The target was the biotin carboxyl carrier protein of acetyl-CoA carboxylase from Lactobacillaceae.

Target sequence: MDTKMIEVLIKQLEQSSLHELELTLGNDSLHLVKASPAAAPAPVTPAPENTAATPVTPVPDKPQADEGTAVKAPLVGIVYLAPKPGADPYFQVGDHVKKGDVVCIIESMKMMNEIKSTVSGTVKAVKVDNESLVEYDQPLLIVQEDKA

Starting minibinder: SEKILKENYEIFREVMPKSQRKELKKDYKKYKRVYKKAKKKGNPRAMLLINLQFVLTQIAFYLQNN

Predicted structure:
């Protein structure tokens, strides 16, 4: 890896609020920590194997009684609400989705991550814009669960 | 700033193989649009993360192809 690439990465990490970055691509890994005498900060949590992390947090977002369940971003990236530019979206507000249905794509590090609904139900709201950055755990859409 | 995104693009353009420059430019234009949306919404945290995400993406792309 060219030293210029590393220099640019270090510069961008310094400008961010992150204190630690770990990048793993196959057998290659890069682990950067800002110099801090206090303690190691919590890592930005791409999966230790690959940047295509799956959700590992089992229940951080319990559904609210009246608004349904938020389907949340499992990783940082650019969200696409359609499978291709110019294509029809995966869903519209009012559509029914099943648990496991693809509801959007999050692109991170050239990897397209299909995001699947965690519940079956009716889409009540979309919380993100197409082609926008989303953060880990950011709500993507609200699904009102089926009642039987 | 948007200037930082352009500066990072130019650095990567110099260090990447010629065969990767088309994809790099395509990514730069995409991240520029995403950055402008975040700026328009007044989201400075997203603006910083977009710059970082662009850099990470180009490093990952280089490592996967070299």
């Amino acid at each position: 890896m060219d030293t210029k690439m590393i220099e640019v990465l270090i510069k961008q990490l310094e400008q961010s609020s992150l204190h630690e970055l770990e990048l793993t691509l196959g057998n290659d890994s890069l682990h950067l920590v800002k110099a801090s005498p206090a303690a190691a900060p919590a890592p930005v949590t791409p999966a230790p194997e690959n940047t295509a992390a799956t959700p590992v947090t089992p229940v951080p977002d319990k559904p609210q009684a009246d608004e349904g369940t938020a389907v949340k971003a499992p990783l940082v990236g650019i969200v696409y609400l359609a499978p291709k530019p110019g294509a029809d979206p995966y869903f519209q507000v009012g559509d029914h989705v099943k648990k496991g249905d693809v509801v959007c794509i999050i692109e991170s590090m050239k990897m397209m991550n299909e995001i699947k609904s965690t519940v079956s139900g009716t889409v009540k709201a979309v919380k993100v814009d197409n082609e926008s950055l989303v953060e880990y755990d950011q709500p993507l859409l609200i699904v009102q669960e089926d009642k039987a | 700033s948007e200037k930082i995104l352009k500066e990072n693009y130019e650095i990567f353009r110099e260090v990447m193989p010629k065969s990767q420059r088309k994809e790099l430019k395509k990514d730069y234009k995409k991240y520029k649009r995403v950055y402008k949306k975040a700026k328009k919404k007044g989201n400075p945290r997203a603006m910083l993360l977009i710059n970082l995400q662009f850099v990470l993406t180009q490093i990952a792309f280089y490592l996967q192809n070299n």

All structures were computer models, and effects on binding were predicted by scoring them rather than measured.

The first candidate changed the binder's leucine 56 to alanine, in helix 3, and predicted binding stayed about the same. Leu56 had rested against the target's Leu9 and Leu21, whereas alanine met the target's Met109. The new nonpolar contact may have offset the loss. The starting design remained the incumbent, the best design so far and the base for the next candidate.

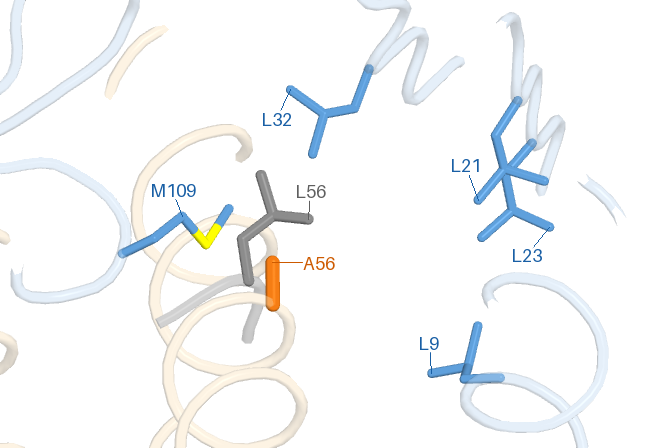
Leucine 56 to alanine, with the old side chain gray, the new one orange, and target residues including Leu9, Leu21 and Met109 blue. Throughout, dashed lines are the polar contacts of just the one model drawn; the discussion ignores those that don't recur across predictions.

Mutating valine 15 to tryptophan, lysine 30 to methionine and arginine 45 to threonine, one in each helix, weakened the modelled interaction. Trp15 lost valine's contact with the target's Asp2, and Met30 gave up a salt bridge to the target's Glu107. Thr45 kept neither arginine's salt bridge to target Glu135 nor its hydrogen bond to target Ser17. Removing positive charges opposite acidic residues was a plausible cause, although no mutation was isolated.

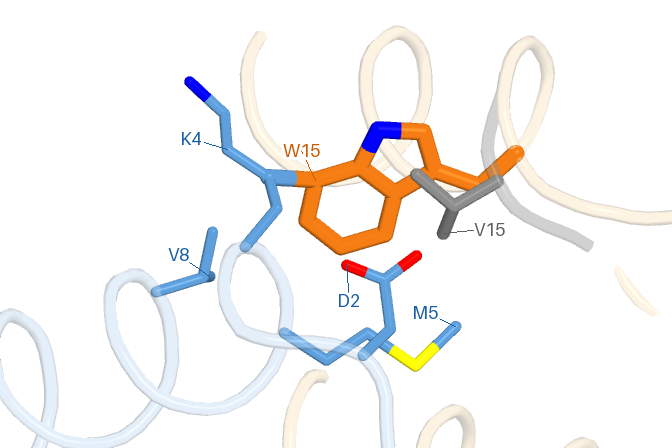
Valine 15 to tryptophan, beside the target's Asp2, Lys4, Met5 and Val8.

A candidate with leucine 48 to alanine and glutamine 53 to leucine, both in helix 3, was predicted to bind better. Position 53 traded a hydrogen bond with the target's Ser108 for packing against its Gly77, while position 48 stayed at the fringe, near target Gln15. Glycine has no side chain and may have offered leucine a place to settle, but the credit belonged to the pair. This candidate became the incumbent.

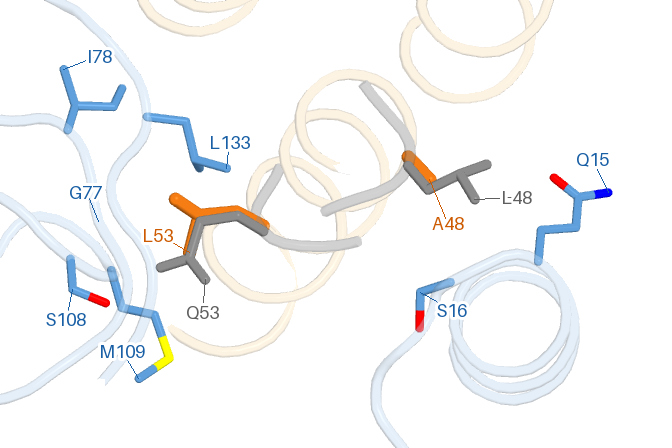
Glutamine 53 to leucine and leucine 48 to alanine, with the target's Gln15, Ser16, Gly77 and Ser108.

Valine 34 to histidine, in helix 2, brought a predicted loss. Valine had sat against the target's Ile78 and Ser132. Histidine kept Ile78 and hydrogen-bonded to the backbone of target Glu131, but it left Ser132, and the binder's Tyr31 lost touch with Ile78. The larger, polar ring may have disturbed packing worth more than the new bond.

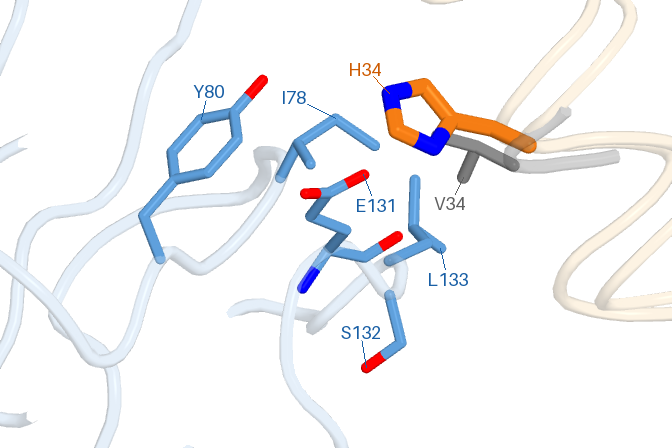
Valine 34 to histidine, near the target's Ile78, Glu131 and Ser132.

Combining arginine 45 to lysine, leucine 49 to phenylalanine and asparagine 51 to threonine in helix 3 was inferior by the score. Lys45 preserved the salt bridge to target Glu135 but not the hydrogen bond to target Ser17. Phe49 exchanged Glu135 for the target's Val76, and Thr51 gained a hydrogen bond to target Gln12. The binder's Leu52 also parted from target Leu13, suggesting that these chemically conservative mutations altered the fit.

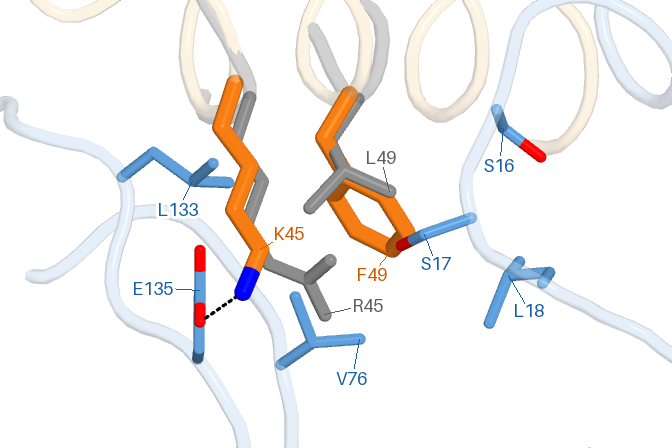
Leucine 49 to phenylalanine and arginine 45 to lysine, with the target's Ser17, Val76, Leu133 and Glu135.

Isoleucine 50 to lysine, also in helix 3, was predicted to bind far worse. Both side chains lay against the target's Leu133, but the binder's Arg45 lost its hydrogen bond to target Ser17 and its packing and salt bridge with target Glu135. Placing a charge against leucine probably carried a cost for shedding water, compounded by the disruption nearby.

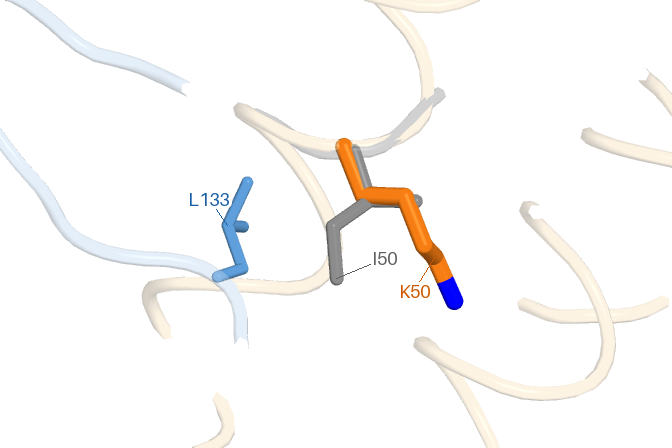
Isoleucine 50 to lysine, beside the target's Leu133.

With arginine 13 to lysine in helix 1 and isoleucine 50 to alanine, the modelled interaction got weaker. Neither residue at position 13 engaged the target consistently. Ala50 only grazed the target's Leu133, and the binder's Arg45 again lost its bond to target Ser17. Taken with the previous candidate, this suggested that position 50 needed both bulk and nonpolar character.

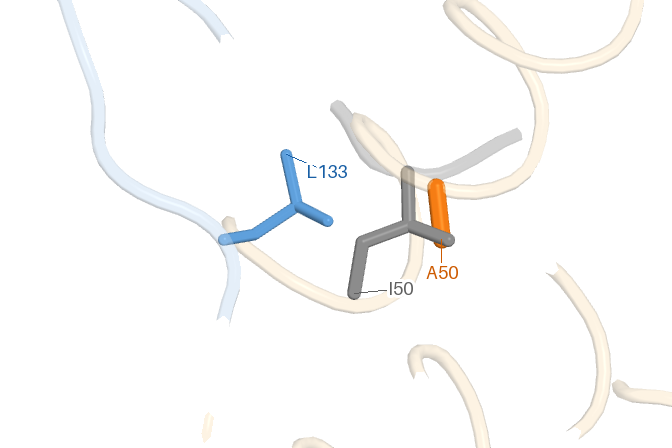
Isoleucine 50 to alanine, beside the target's Leu133.

Arginine 33 to tryptophan in helix 2, together with threonine 57 to isoleucine in helix 3, was predicted to weaken binding. Trp33 gained a hydrogen bond to target Glu131, and Ile57 kept threonine's contacts with target Met109 and Lys110. However, the binder's Leu53, Ala60 and Phe61 lost their packing against the target's Gly77, Met109 and Lys110, respectively. Helix 3 may have sat less snugly as a result.

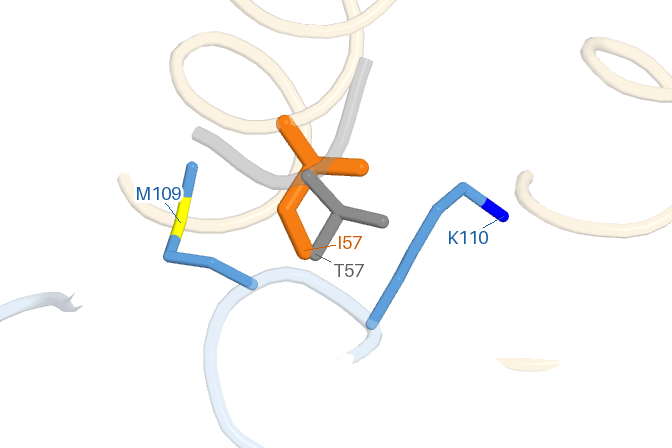
Threonine 57 to isoleucine, with the target's Met109 and Lys110.

Isoleucine 11 to phenylalanine, in helix 1, made no appreciable difference to the score. The ring kept the target's Lys4 and Val8 and added its Met5, while the binder's Asn8 and Val15 lost target Val8 and Asp2, respectively. Gains and losses apparently balanced, and the incumbent stood.

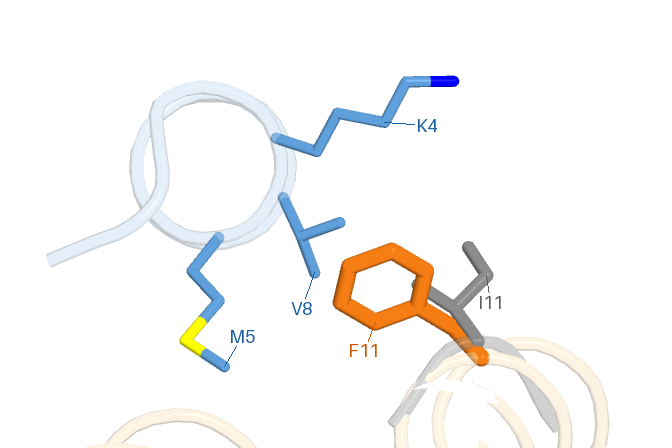
Isoleucine 11 to phenylalanine, near the target's Lys4, Met5 and Val8.

The next candidate combined isoleucine 11 to phenylalanine, valine 15 to lysine and glutamine 64 to glutamate, for a predicted gain. Phe11 again reached the target's Met5, and Lys15 formed a salt bridge with target Asp2, which valine had merely rested against. In helix 3, Glu64 lost glutamine's faint contact with target Leu25. Since Phe11 alone had been neutral, the salt bridge was an appealing explanation, though Glu64 or the combination could have mattered. All three mutations were carried forward.

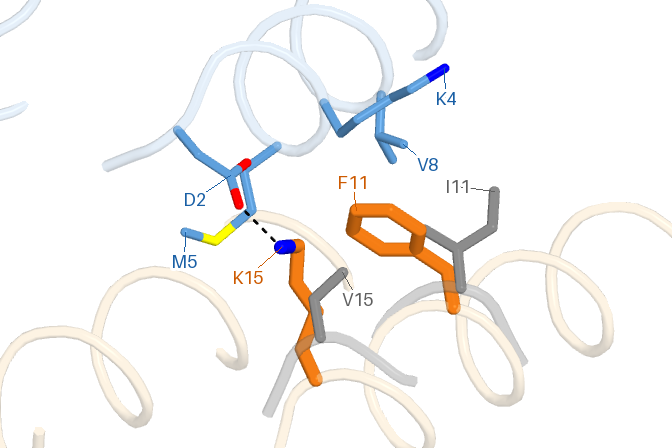
Isoleucine 11 to phenylalanine and valine 15 to lysine, with the target's Asp2, Lys4, Met5 and Val8.

Alanine 46 to lysine, leucine 49 to alanine and phenylalanine 61 to leucine, all in helix 3, gave a candidate predicted to bind worse. Lys46 added hydrogen bonds to the target's Gln138 and the backbone of its Leu133. But Ala49 surrendered leucine's packing against target Leu18, Leu133 and Glu135, and Leu61 no longer held target Lys110. The new polar bonds seemingly could not repay the lost nonpolar surface.

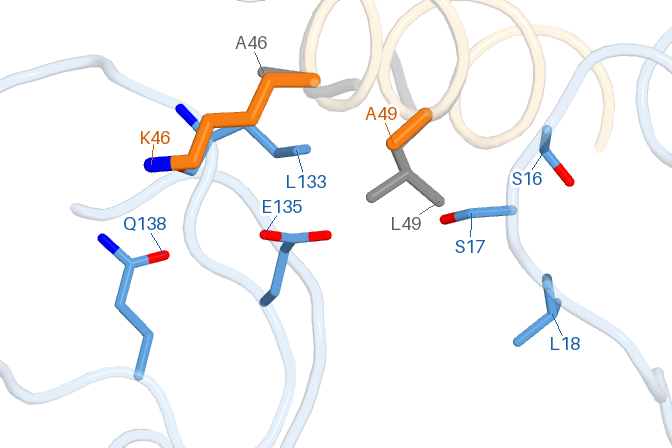
Leucine 49 to alanine and alanine 46 to lysine, with the target's Leu18, Leu133, Glu135 and Gln138.

Lysine 30 to leucine, in helix 2, left the modelled interaction about as strong as before. The salt bridge to the target's Glu107 gave way to packing against its Ile78 and Glu131. This position appeared able to contribute through either charge or shape, and the incumbent kept its lysine.

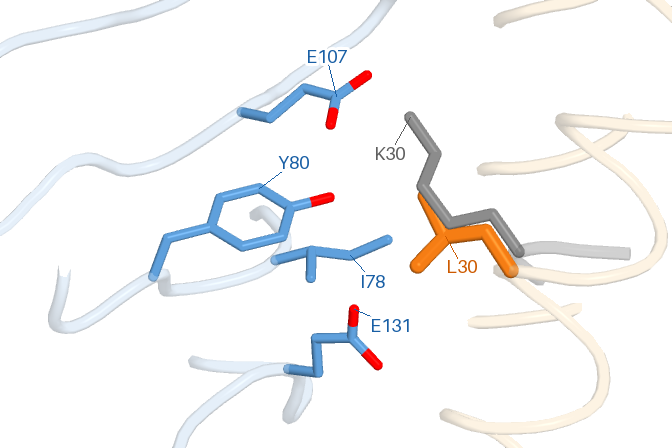
Lysine 30 to leucine, among the target's Ile78, Tyr80, Glu107 and Glu131.

A candidate carrying phenylalanine 11 to arginine and lysine 15 to serine was inferior by the score. Arg11 kept the target's Val8 but let go of its Lys4 and Met5. Ser15 lost the salt bridge to target Asp2 and scarcely reached Met5. The start of the target chain evidently favored nonpolar cover paired with a complementary charge, though the two effects were not separated.

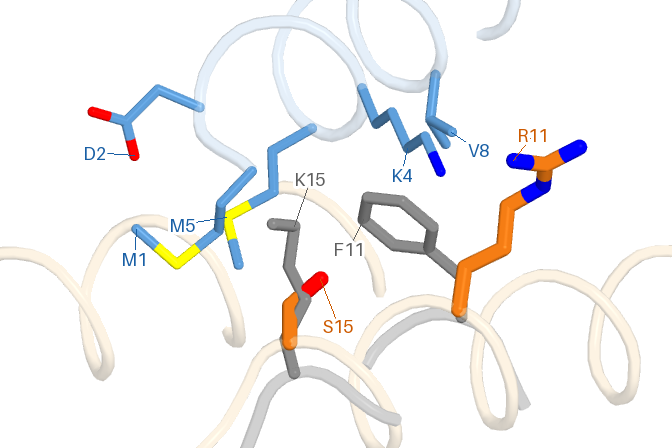
Phenylalanine 11 to arginine and lysine 15 to serine, with the target's Asp2, Lys4, Met5 and Val8.

Leucine 63 to alanine, near the end of helix 3, was predicted to strengthen binding. Leucine had touched the target's Met1 and Leu25, and alanine kept only Leu25. The binder's Leu49 and Ala60 also lost packing against target Leu18 and Leu25, respectively. The contacts did not explain the gain, and relief of crowding was only a guess. Ala63 joined the incumbent.

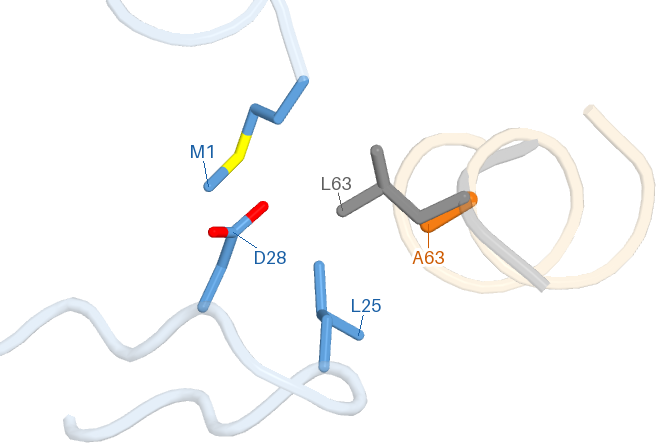
Leucine 63 to alanine, near the target's Met1, Leu25 and Asp28.

Lysine 30 to arginine with valine 34 to isoleucine scored about level with the incumbent and was not adopted. Arg30 retained the salt bridge to target Glu107 and added a hydrogen bond to target Tyr80, while Ile34 extended valine's contacts to target Glu131. As with histidine at 34, the binder's Tyr31 lost target Ile78, perhaps cancelling the additions.

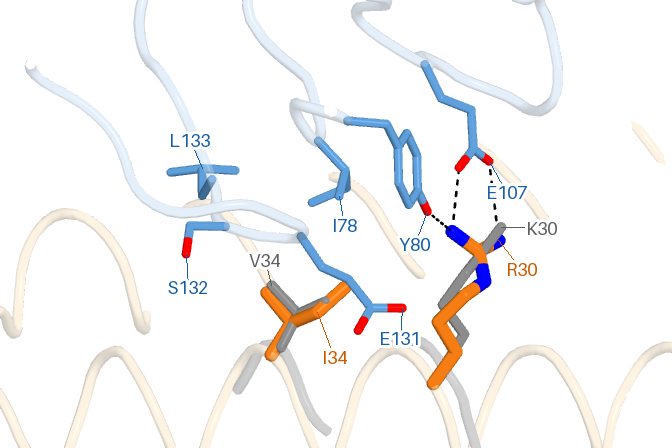
Valine 34 to isoleucine and lysine 30 to arginine, with the target's Ile78, Tyr80, Glu107 and Glu131.

Phenylalanine 12 to leucine, lysine 37 to alanine and leucine 56 to methionine produced a large predicted loss. In helix 1, Leu12 only brushed the target's Met5, where the ring had packed. In helix 2, Ala37 lost lysine's hydrogen bonds to the backbone of target Asn130 and Glu131. Met56 kept all of leucine's partners, although the binder's Ile59 lost target Leu9. Positions 12 and 37 were the likelier causes, but neither was tested alone.

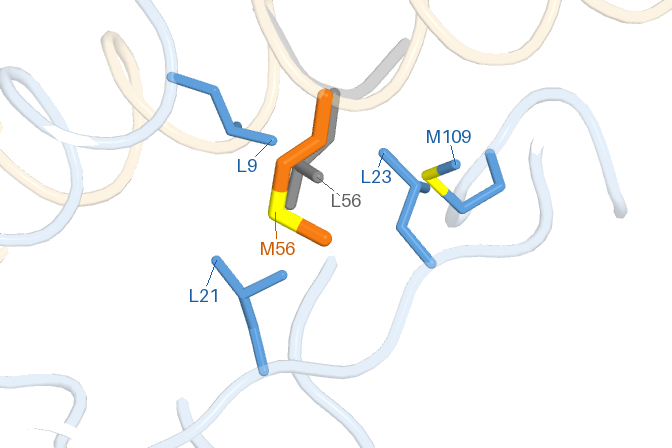
Leucine 56 to methionine, among the target's Leu9, Leu21, Leu23 and Met109.

After alanine 60 to threonine, in helix 3, predicted binding was essentially unchanged. Alanine had skimmed the target's Leu25 and Met109, and the larger threonine settled against Leu25. That contact apparently added little, and the mutation was not kept.

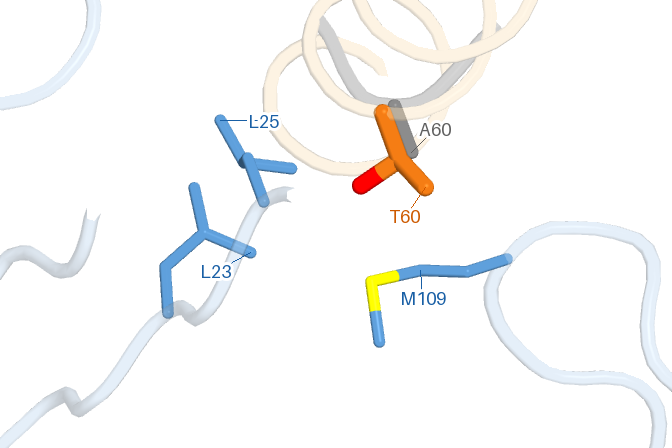
Alanine 60 to threonine, near the target's Leu23, Leu25 and Met109.

The best design overall carried Phe11, Lys15, Ala48, Leu53, Ala63 and Glu64. It was predicted to bind far better than the starting design, and its interface was modelled with confidence.

Final sequence: SEKILKENYEFFREKMPKSQRKELKKDYKKYKRVYKKAKKKGNPRAMALINLLFVLTQIAFYAENN

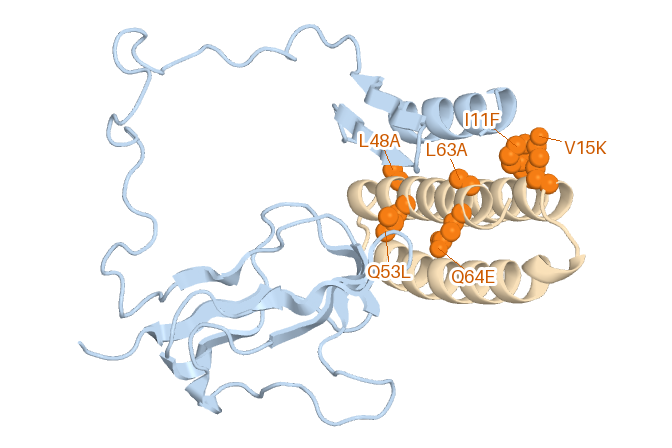
The final complex, with the target pale blue, the binder pale orange, and side chains that differ from the start as orange spheres.

The predictions favored a nonpolar face on helix 3. There the binder's Leu49 and Ile50 covered target Leu133, Leu53 met target Gly77, and Val55, Leu56 and Ile59 gathered around target Leu9. On helix 1, they favored aromatic residues at 11 and 12 against target Met5, together with a positive charge at 15 for target Asp2.

Long basic side chains supplied polar anchors, with the binder's Lys37 reaching the target backbone at Asn130 and Glu131, and Arg45 engaging target Ser17 and Glu135. Salt bridges from the binder's Glu23 and Asp27 to target Lys110, and from Lys41 to target Asp129, persisted but were never tested. Binder position 63 did better with alanine than with leucine, while 30, 56 and 60 tolerated change.

The predictions argued most clearly against lysine at binder position 50. They also disfavored histidine at 34 and combinations that trimmed anchors such as Phe12, Lys37, Arg45 or Leu49. A new hydrogen bond generally brought no predicted benefit when neighboring packing was lost with it.